Substitutions in an antibody Fv against a YjbQ family protein

The starting design was an antibody Fv modelled on a YjbQ family protein from Scytonemataceae. Nothing was tested at the bench: structures and outcomes alike were computed.

Target: MPIVNHFIEIETKQGINIHNITLQIQELIESTSIKNGQALVFSRHTTTALAINEYEERLLQDVKVYLHKLAPESDRYLHNDLHLRENIPPDEPMNAHSHLMAMTLSTSEVIPIVDGKLALGTYQSVLFFELDGPRKRTIFCQISGES

Starting design: VH: EVQLVQSGPELKKPGASVKVSCKASGYSFSNSNFNWVRQAPGQGLEWMGWIIARSGLLTYADDFKGRFVFSLDTSVSTAYLQISSLKAEDTAVYYCEREGYETNWGQGTLVTVSS VL: DIQVTQSPSSLSASVGDRVTITCITSTDIELYLNWYQQKPGKVPKLLISGASKLLPGVPSRFSGSGSGTDFTLTISSLQPEDVATYYCLQYYKGVATFGQGTKVEIK

Predicted structure:
């Protein structure tokens, strides 16, 4: 069974920003011989996340409001007591809220591949969440299956 | 080296305004949160609020909503406290406290309001 | 805002005495409480963060305990250099409140 590995690189903005990576994954699948199988999408960072949802401007604003309710940046968090933490660089960010948001979302998504296409529903997109930023981020895509 | 240096003492009349500066050095300014703390002569400490340097988000304690404004200038690594419509009861030492990689207090700025 | 009641307002003790200062909060603040020391004529200094974690360079005779609503600062053996006013600060949910302070003196 063939396995193809690829990294998607994204330069993100500060704060919560949501990137639709559906087309990039589909293009990767089309560059392979794989017709039926799975696409594993994995976020390699503790302040990013993945979700499958609708890519619609007003919904995305509602999502940002929701995440800020769950983990407001204006709250105090023990993880942000940098002066009490060992072996951290001087430029360590105070981003506990971003870690908590990432924990309420998902680190990975697995999407079926059928006839060379992601088997997504009409309103489903693969969304990558920057929750801290700005950063250069990598998303790991592993495509496996049969031609 | 981490340092936090405040502007010098101010003598003002009632109704005037004052702007206290708090210049930070050492580690990255954006990885800091700045608290403002007031201490009237012979009195205890009062937390006025804070500003998150990375985002600019502000929180004011209830008693300091209105005439007190926090701000930042990242180009000169400085936090500011502005007090408008000064009253005699605003006479106090005003401290900034930087939270981040280390915690530091400024030396304090005495603001005296008298007619 | 959350109310903080610090006691006693002042105390006088001998060198070597065990000193206890308490803070009680109006609501459960989990572990979000700091202790500060302000020596006469000096700026405040953070001693203890998160109820019980000593800052680097703070003498081991200082300790903090408690959670929820009841918190204690203890000086196990009072020294002359410990003459100061001590403040607790609650910082739950992004809004902070100082206690009124406890002035500690040597007999």
């Amino acid at each position: 069974m063939p396995i193809v590995n690829h990294f998607i690189e994204i330069e993100t903005k500060q704060g919560i920003n949501i990137h639709n990576i559906t087309l990039q994954i589909q293009e990767l699948i089309e560059s392979t011989s794989i017709k039926n199988g799975q696409a594993l999408v994995f976020s390699r960072h503790t302040t990013t996340a993945l979700a499958i949802n609708e890519y619609e401007e007003r919904l995305l604003q509602d999502v940002k409001v929701y995440l800020h309710k769950l983990a407001p940046e204006s709250d105090r968090y023990l993880h942000n007591d940098l002066h009490l933490r060992e072996n951290i660089p001087p430029d360590e960010p105070m981003n506990a809220h971003s870690h908590l948001m990432a924990m309420t979302l998902s680190t990975s998504e697995v999407i079926p591949i059928v006839d060379g296409k992601l088997a997504l529903g009409t309103y489903q997109s693969v969304l990558f969440f920057e929750l801290d930023g700005p950063r250069k981020r990598t998303i790991f895509c592993q495509i496996s299956g049969e031609s | 080296e981490v340092q936090l240096v405040q502007s010098g003492p101010e003598l003002k009349k009632p109704g005037a305004s004052v702007k206290v500066s708090c210049k930070a050095s050492g580690y990255s300014f954006s990885n800091s949160n700045f608290n403002w703390v007031r201490q009237a002569p012979g009195q205890g400490l009062e937390w006025m609020g804070w500003i998150i340097a990375r985002s600019g988000l502000l929180t004011y304690a209830d008693d300091f909503k209105g005439r007190f404004v926090f701000s930042l200038d990242t180009s000169v690594s400085t936090a500011y406290l502005q007090i408008s419509s000064l009253k005699a009861e605003d006479t106090a030492v005003y401290y900034c406290e930087r939270e981040g990689y280390e915690t530091n207090w400024g030396q304090g700025t005495l603001v005296t309001v008298s007619s | 805002d959350i109310q903080v009641t610090q006691s006693p307002s002042s105390l006088s003790a001998s060198v070597g005495d065990r000193v206890t200062i308490t803070c009680i909060t109006s609501t459960d603040i989990e572990l979000y409480l700091n202790w500060y020391q302000q020596k006469p004529g000096k700026v405040p200094k953070l001693l203890i963060s998160g109820a019980s974690k000593l800052l680097p360079g703070v003498p081991s005779r200082f300790s903090g305990s408690g959670s929820g609503t009841d918190f204690t600062l203890t000086i196990s053996s009072l020294q002359p250099e410990d003459v100061a006013t001590y403040y607790c600060l609650q910082y739950y949910k992004g809004v902070a409140t100082f206690g009124q302070g406890t002035k500690v003196e040597i007999k």

Numbering runs sequentially along each chain. Antibody residues are marked heavy or light; all others are the target's.

The Fv sat mainly on target loops, surrounding Arg76 with heavy Asn35, Trp50 and Glu99 and light Tyr91. CDR-H2 met Gln14, Glu73 and Asp132, while CDR-H3 reached His83 and the Ile88–Pro90 stretch. The light chain also covered helical Leu78 and Leu84. Each round began from the working design, the best so far, and was judged against it.

1. Heavy Thr103Ile + light Leu31Val + light Tyr32Phe ranked better and became the working design. In CDR-L1, light Val31 reached Leu78, and light Phe32 added Arg76 to its packing against Tyr77 and Leu78. Heavy Ile103 still lay against His83. Closer nonpolar packing may have helped, though new hydrogen bonds also formed, from light Ser49 to His83 and light Tyr91 to Asp81.

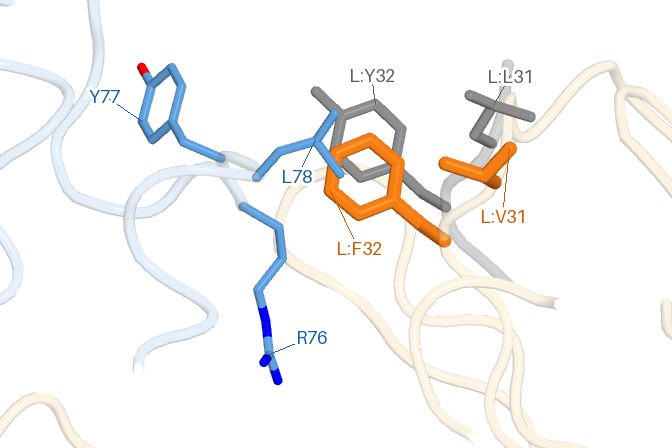
Light Tyr32Phe and Leu31Val beside Arg76, Tyr77 and Leu78, with old side chains gray, new ones orange and target residues blue. Each close-up shows one of several predicted models, with close polar atoms joined by dashes; the text follows the consensus of the predictions, so the two can differ.

2. Heavy Asn31Thr + light Gly94Ser was predicted to be beneficial and was kept. Heavy Thr31 packed on Asp91 without the former backbone hydrogen bond, and light Ser94 only grazed the target. Heavy Gly100 recovered a backbone hydrogen bond to His83 lost in round 1, but the contacts offered no clear explanation.

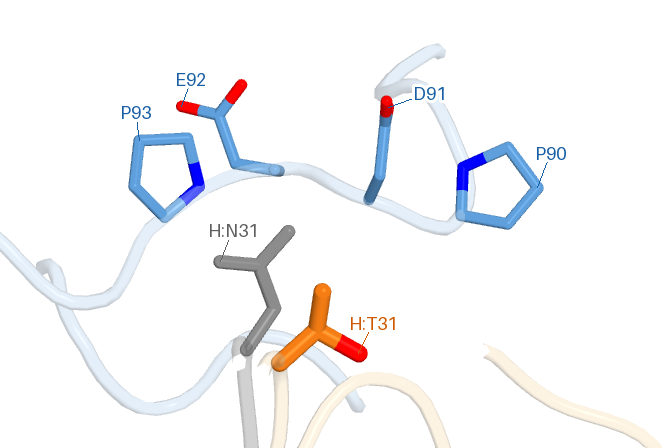
Heavy Asn31Thr near Pro90, Asp91, Glu92 and Pro93.

3. Heavy Arg54Gln + light Phe32Tyr left predicted binding unchanged and was set aside. Glutamine gave up the salt bridge to Asp132 but also removed a positive charge near Arg135, so the effects may have cancelled. The restored tyrosine packed as phenylalanine had, adding a hydrogen bond to the Leu78 backbone.

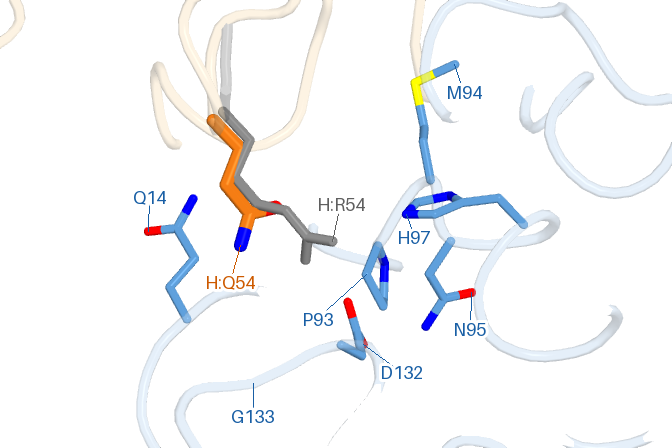
Heavy Arg54Gln with Gln14, Asp132, Gly133 and neighboring target residues.

4. Heavy Asn33Gln + light Ser49Asp came out behind in the prediction. The longer glutamine packed on Met94. The framework aspartate kept serine's contacts with His83 and Leu84 but put negative charge near Asp81, which lost its hydrogen bond to light Tyr91. Repulsion was one plausible cost.

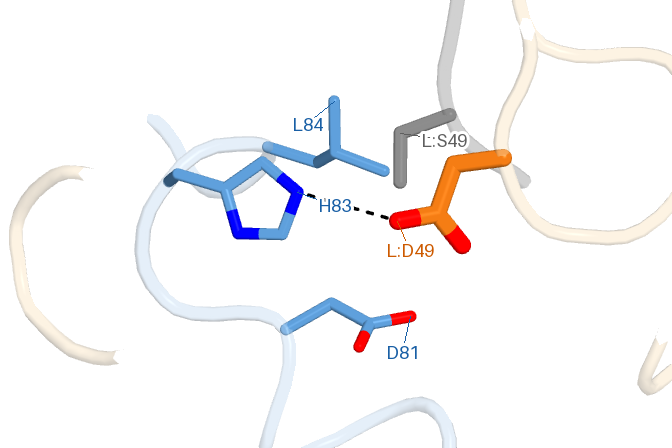
Light Ser49Asp beside Asp81, His83 and Leu84.

5. Heavy Asn33Leu + heavy Ser55Thr + heavy Tyr101Phe ranked worse. Leucine reached Arg76 and Met94, but heavy Asn35 and Trp50 lost their hold on Arg76, suggesting crowding. Threonine failed to keep serine's hydrogen bond to Glu73, while phenylalanine preserved the packing on Ile88, Pro89 and Pro90.

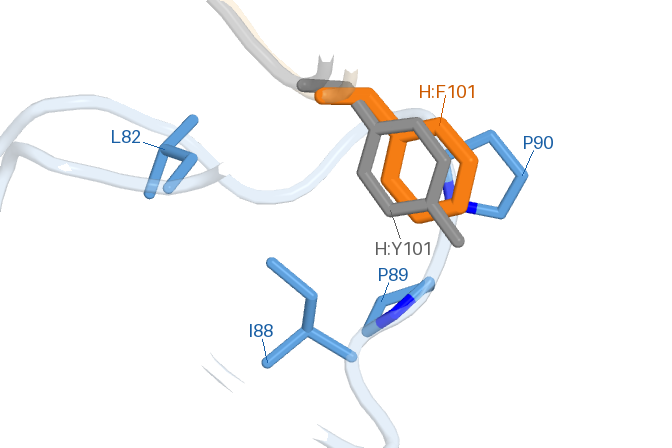
Heavy Tyr101Phe near Leu82, Ile88, Pro89 and Pro90.

6. Heavy Asn35Asp + heavy Tyr101Trp + light Phe32Ser sharply reduced predicted binding. Aspartate turned a hydrogen bond with Arg76 into a salt bridge. However, the bulky tryptophan retained only Pro90, and the small serine abandoned Arg76 and Tyr77 and scarcely reached Leu78. Lost aromatic packing probably outweighed the new charge pair.

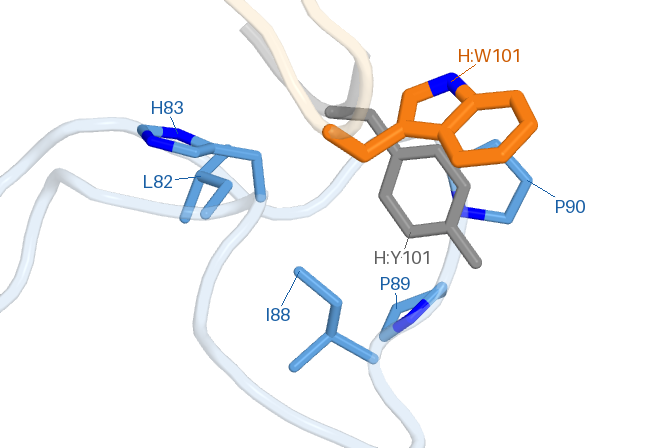
Heavy Tyr101Trp with Leu82, His83, Ile88, Pro89 and Pro90.

7. Heavy Thr31Ser + heavy Leu57Ile was predicted to be neutral, so the working design stood. Serine still rested against Asp91, and isoleucine against Glu73. Both positions seemed tolerant of conservative changes.

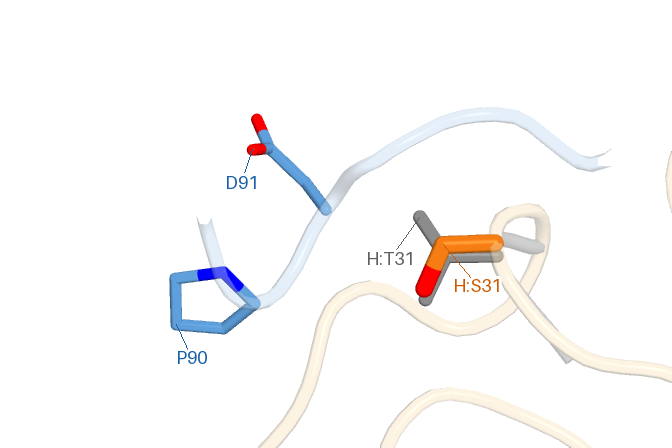
Heavy Thr31Ser beside Pro90 and Asp91.

8. Heavy Gly100Phe + light Tyr91Phe ranked far worse. Replacing the CDR-H3 glycine cost its backbone hydrogen bond to His83, and without its hydroxyl the light-chain ring lost Asp81. Arg76 also parted from heavy Asn35 and Glu99, suggesting that the disturbance spread through the polar center of the interface.

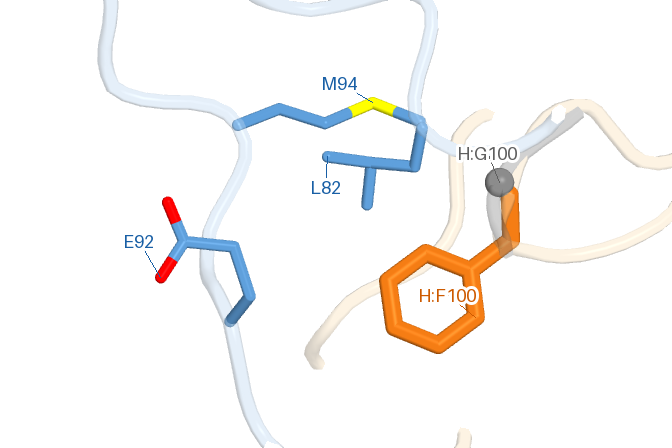
Heavy Gly100Phe near Leu82, Glu92 and Met94.

9. Heavy Asn33Gln + heavy Tyr101Phe + light Leu55Val was expected to hurt. Glutamine again reached Met94 and phenylalanine held the proline-rich loop, while valine lost a marginal contact with His83. The salt bridge from heavy Glu99 to Arg76 broke, a possible cause that could not be pinned on one substitution.

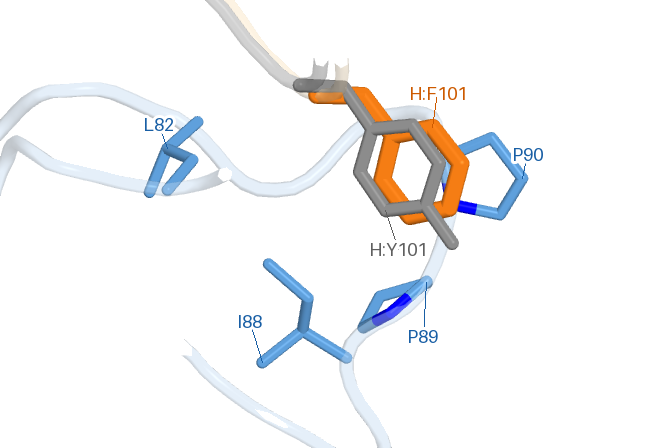
Heavy Tyr101Phe beside Leu82, Ile88, Pro89 and Pro90.

10. Heavy Asn35Asp + light Leu55Lys ranked about the same and was not adopted. Aspartate again paired with Arg76. Lysine hydrogen-bonded to His83, but light Ser49 stopped doing so. Polar groups pay to shed water, which may explain the absence of a gain. The result also pointed toward the aromatic replacements as the trouble in round 6.

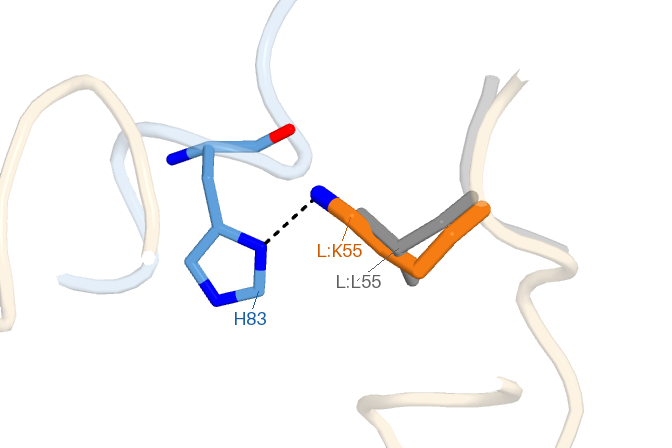
Light Leu55Lys beside His83.

11. With heavy Ala53Val + heavy Leu57Ile + light Glu30Leu, predicted binding improved, giving a new working design. Isoleucine packed on Glu73 as leucine had, and the other positions made no lasting target contact before or after. The contacts did not explain the gain; loop shape or removing negative charge near an acidic surface might have contributed.

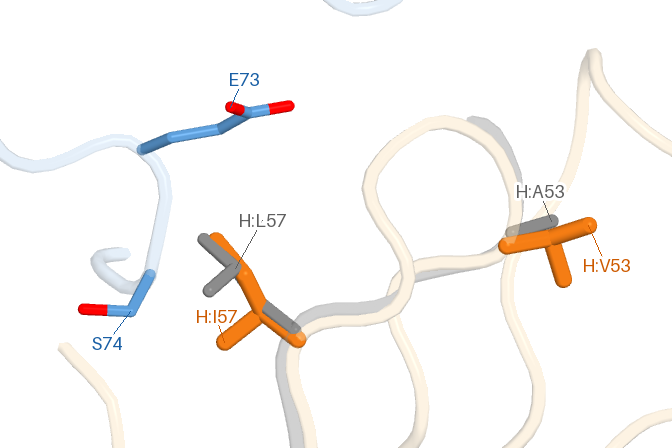
Heavy Leu57Ile and Ala53Val with Glu73 and Ser74.

12. Heavy Ser55Tyr + light Phe32Leu was predicted to be deleterious. Tyrosine reached His97 but traded the hydrogen bond to Glu73 for packing, and heavy Ile52 and Ile57 lost that residue. Leucine held only Leu78, apparently a poor stand-in for a flat ring spanning Arg76 to Leu78.

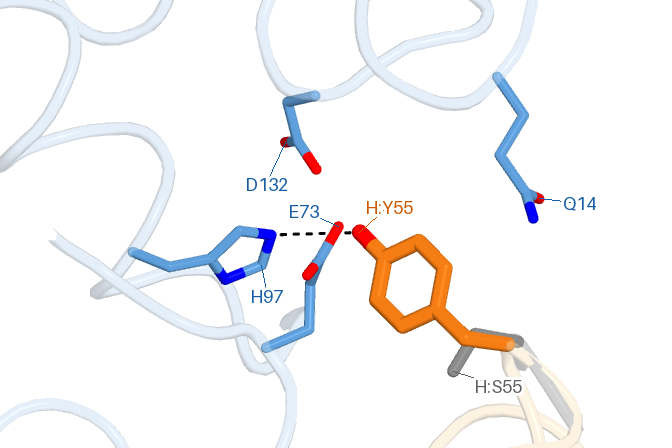
Heavy Ser55Tyr among Gln14, Glu73, His97 and Asp132.

13. Heavy Arg54Asp + heavy Gly100Tyr + light Tyr91Arg came out far behind in the prediction. Aspartate lost Asp132 and Gly133 and sat near the like-charged Glu73. Tyrosine found Leu82, Glu92 and Met94 but forfeited the backbone bond to His83. Arginine paired with Asp81 yet brought positive charge beside Arg76. The new contacts apparently could not offset these costs.

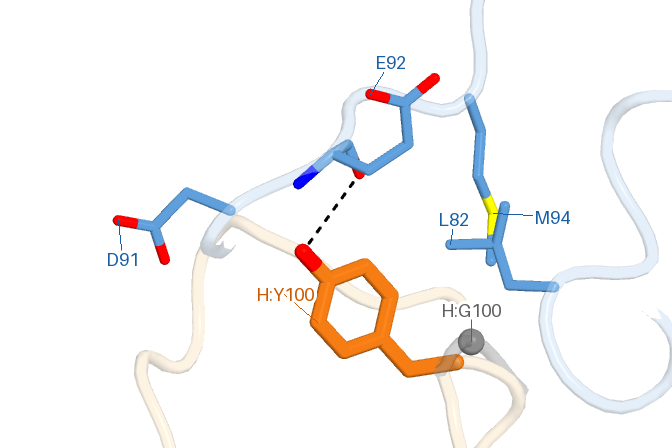
Heavy Gly100Tyr with Leu82, Asp91, Glu92 and Met94.

14. Heavy Ser28Thr + heavy Ile103Thr + light Phe32Arg ranked much worse. Heavy position 28 stayed clear of the target, and heavy Thr103 only brushed His83, where isoleucine had packed. Arginine kept Tyr77 and Leu78 but met Arg76 through a backbone hydrogen bond instead of ring packing, and light Lys93 lost Asp75. Weakened packing at both sites was a likely cause.

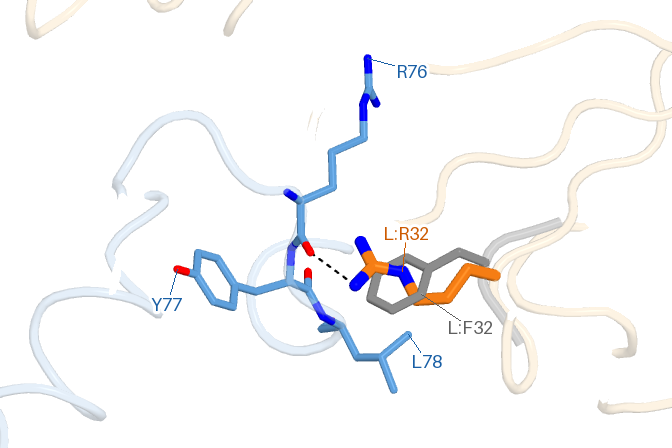
Light Phe32Arg beside Arg76, Tyr77 and Leu78.

The best design came from round 11 and carried the substitutions of rounds 1, 2 and 11. It ranked far better than the start, with a confidently predicted interface.

Final design: VH: EVQLVQSGPELKKPGASVKVSCKASGYSFSTSNFNWVRQAPGQGLEWMGWIIVRSGILTYADDFKGRFVFSLDTSVSTAYLQISSLKAEDTAVYYCEREGYEINWGQGTLVTVSS VL: DIQVTQSPSSLSASVGDRVTITCITSTDILVFLNWYQQKPGKVPKLLISGASKLLPGVPSRFSGSGSGTDFTLTISSLQPEDVATYYCLQYYKSVATFGQGTKVEIK

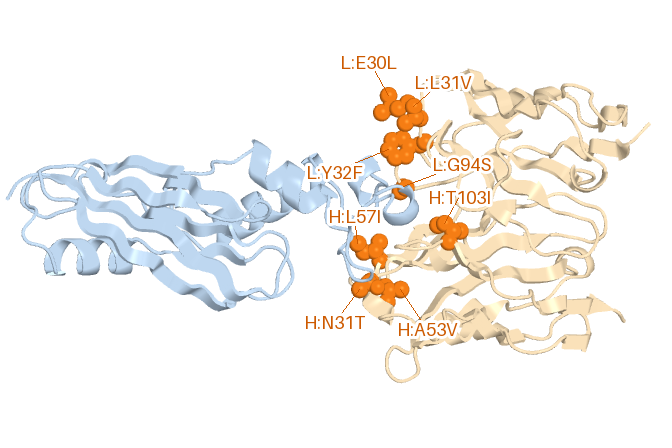
The final complex, with the target pale blue, the Fv pale orange and side chains that differ from the start as orange spheres.

The predictions favored enclosing Arg76 with an acid at heavy 99, asparagine or aspartate at heavy 35, and the rings of heavy Trp50 and light Tyr91, whose hydroxyl also reached Asp81. They favored phenylalanine or tyrosine at light 32 over Arg76–Leu78, and tyrosine at heavy 101 on Ile88–Pro90. His83 was best served by glycine at heavy 100, isoleucine at heavy 103 and serine at light 49. Glu73 suited a small hydroxyl at heavy 55 flanked by aliphatic side chains, while heavy 54 accepted arginine or glutamine.

Because substitutions came in groups, individual blame remained uncertain. The patterns to avoid were larger side chains at heavy 33, 55 or 100, loss of the ring at light 32, and like charges placed near Glu73, Arg76 or Asp81. Designs that added contacts while giving up these anchors were predicted to bind less well.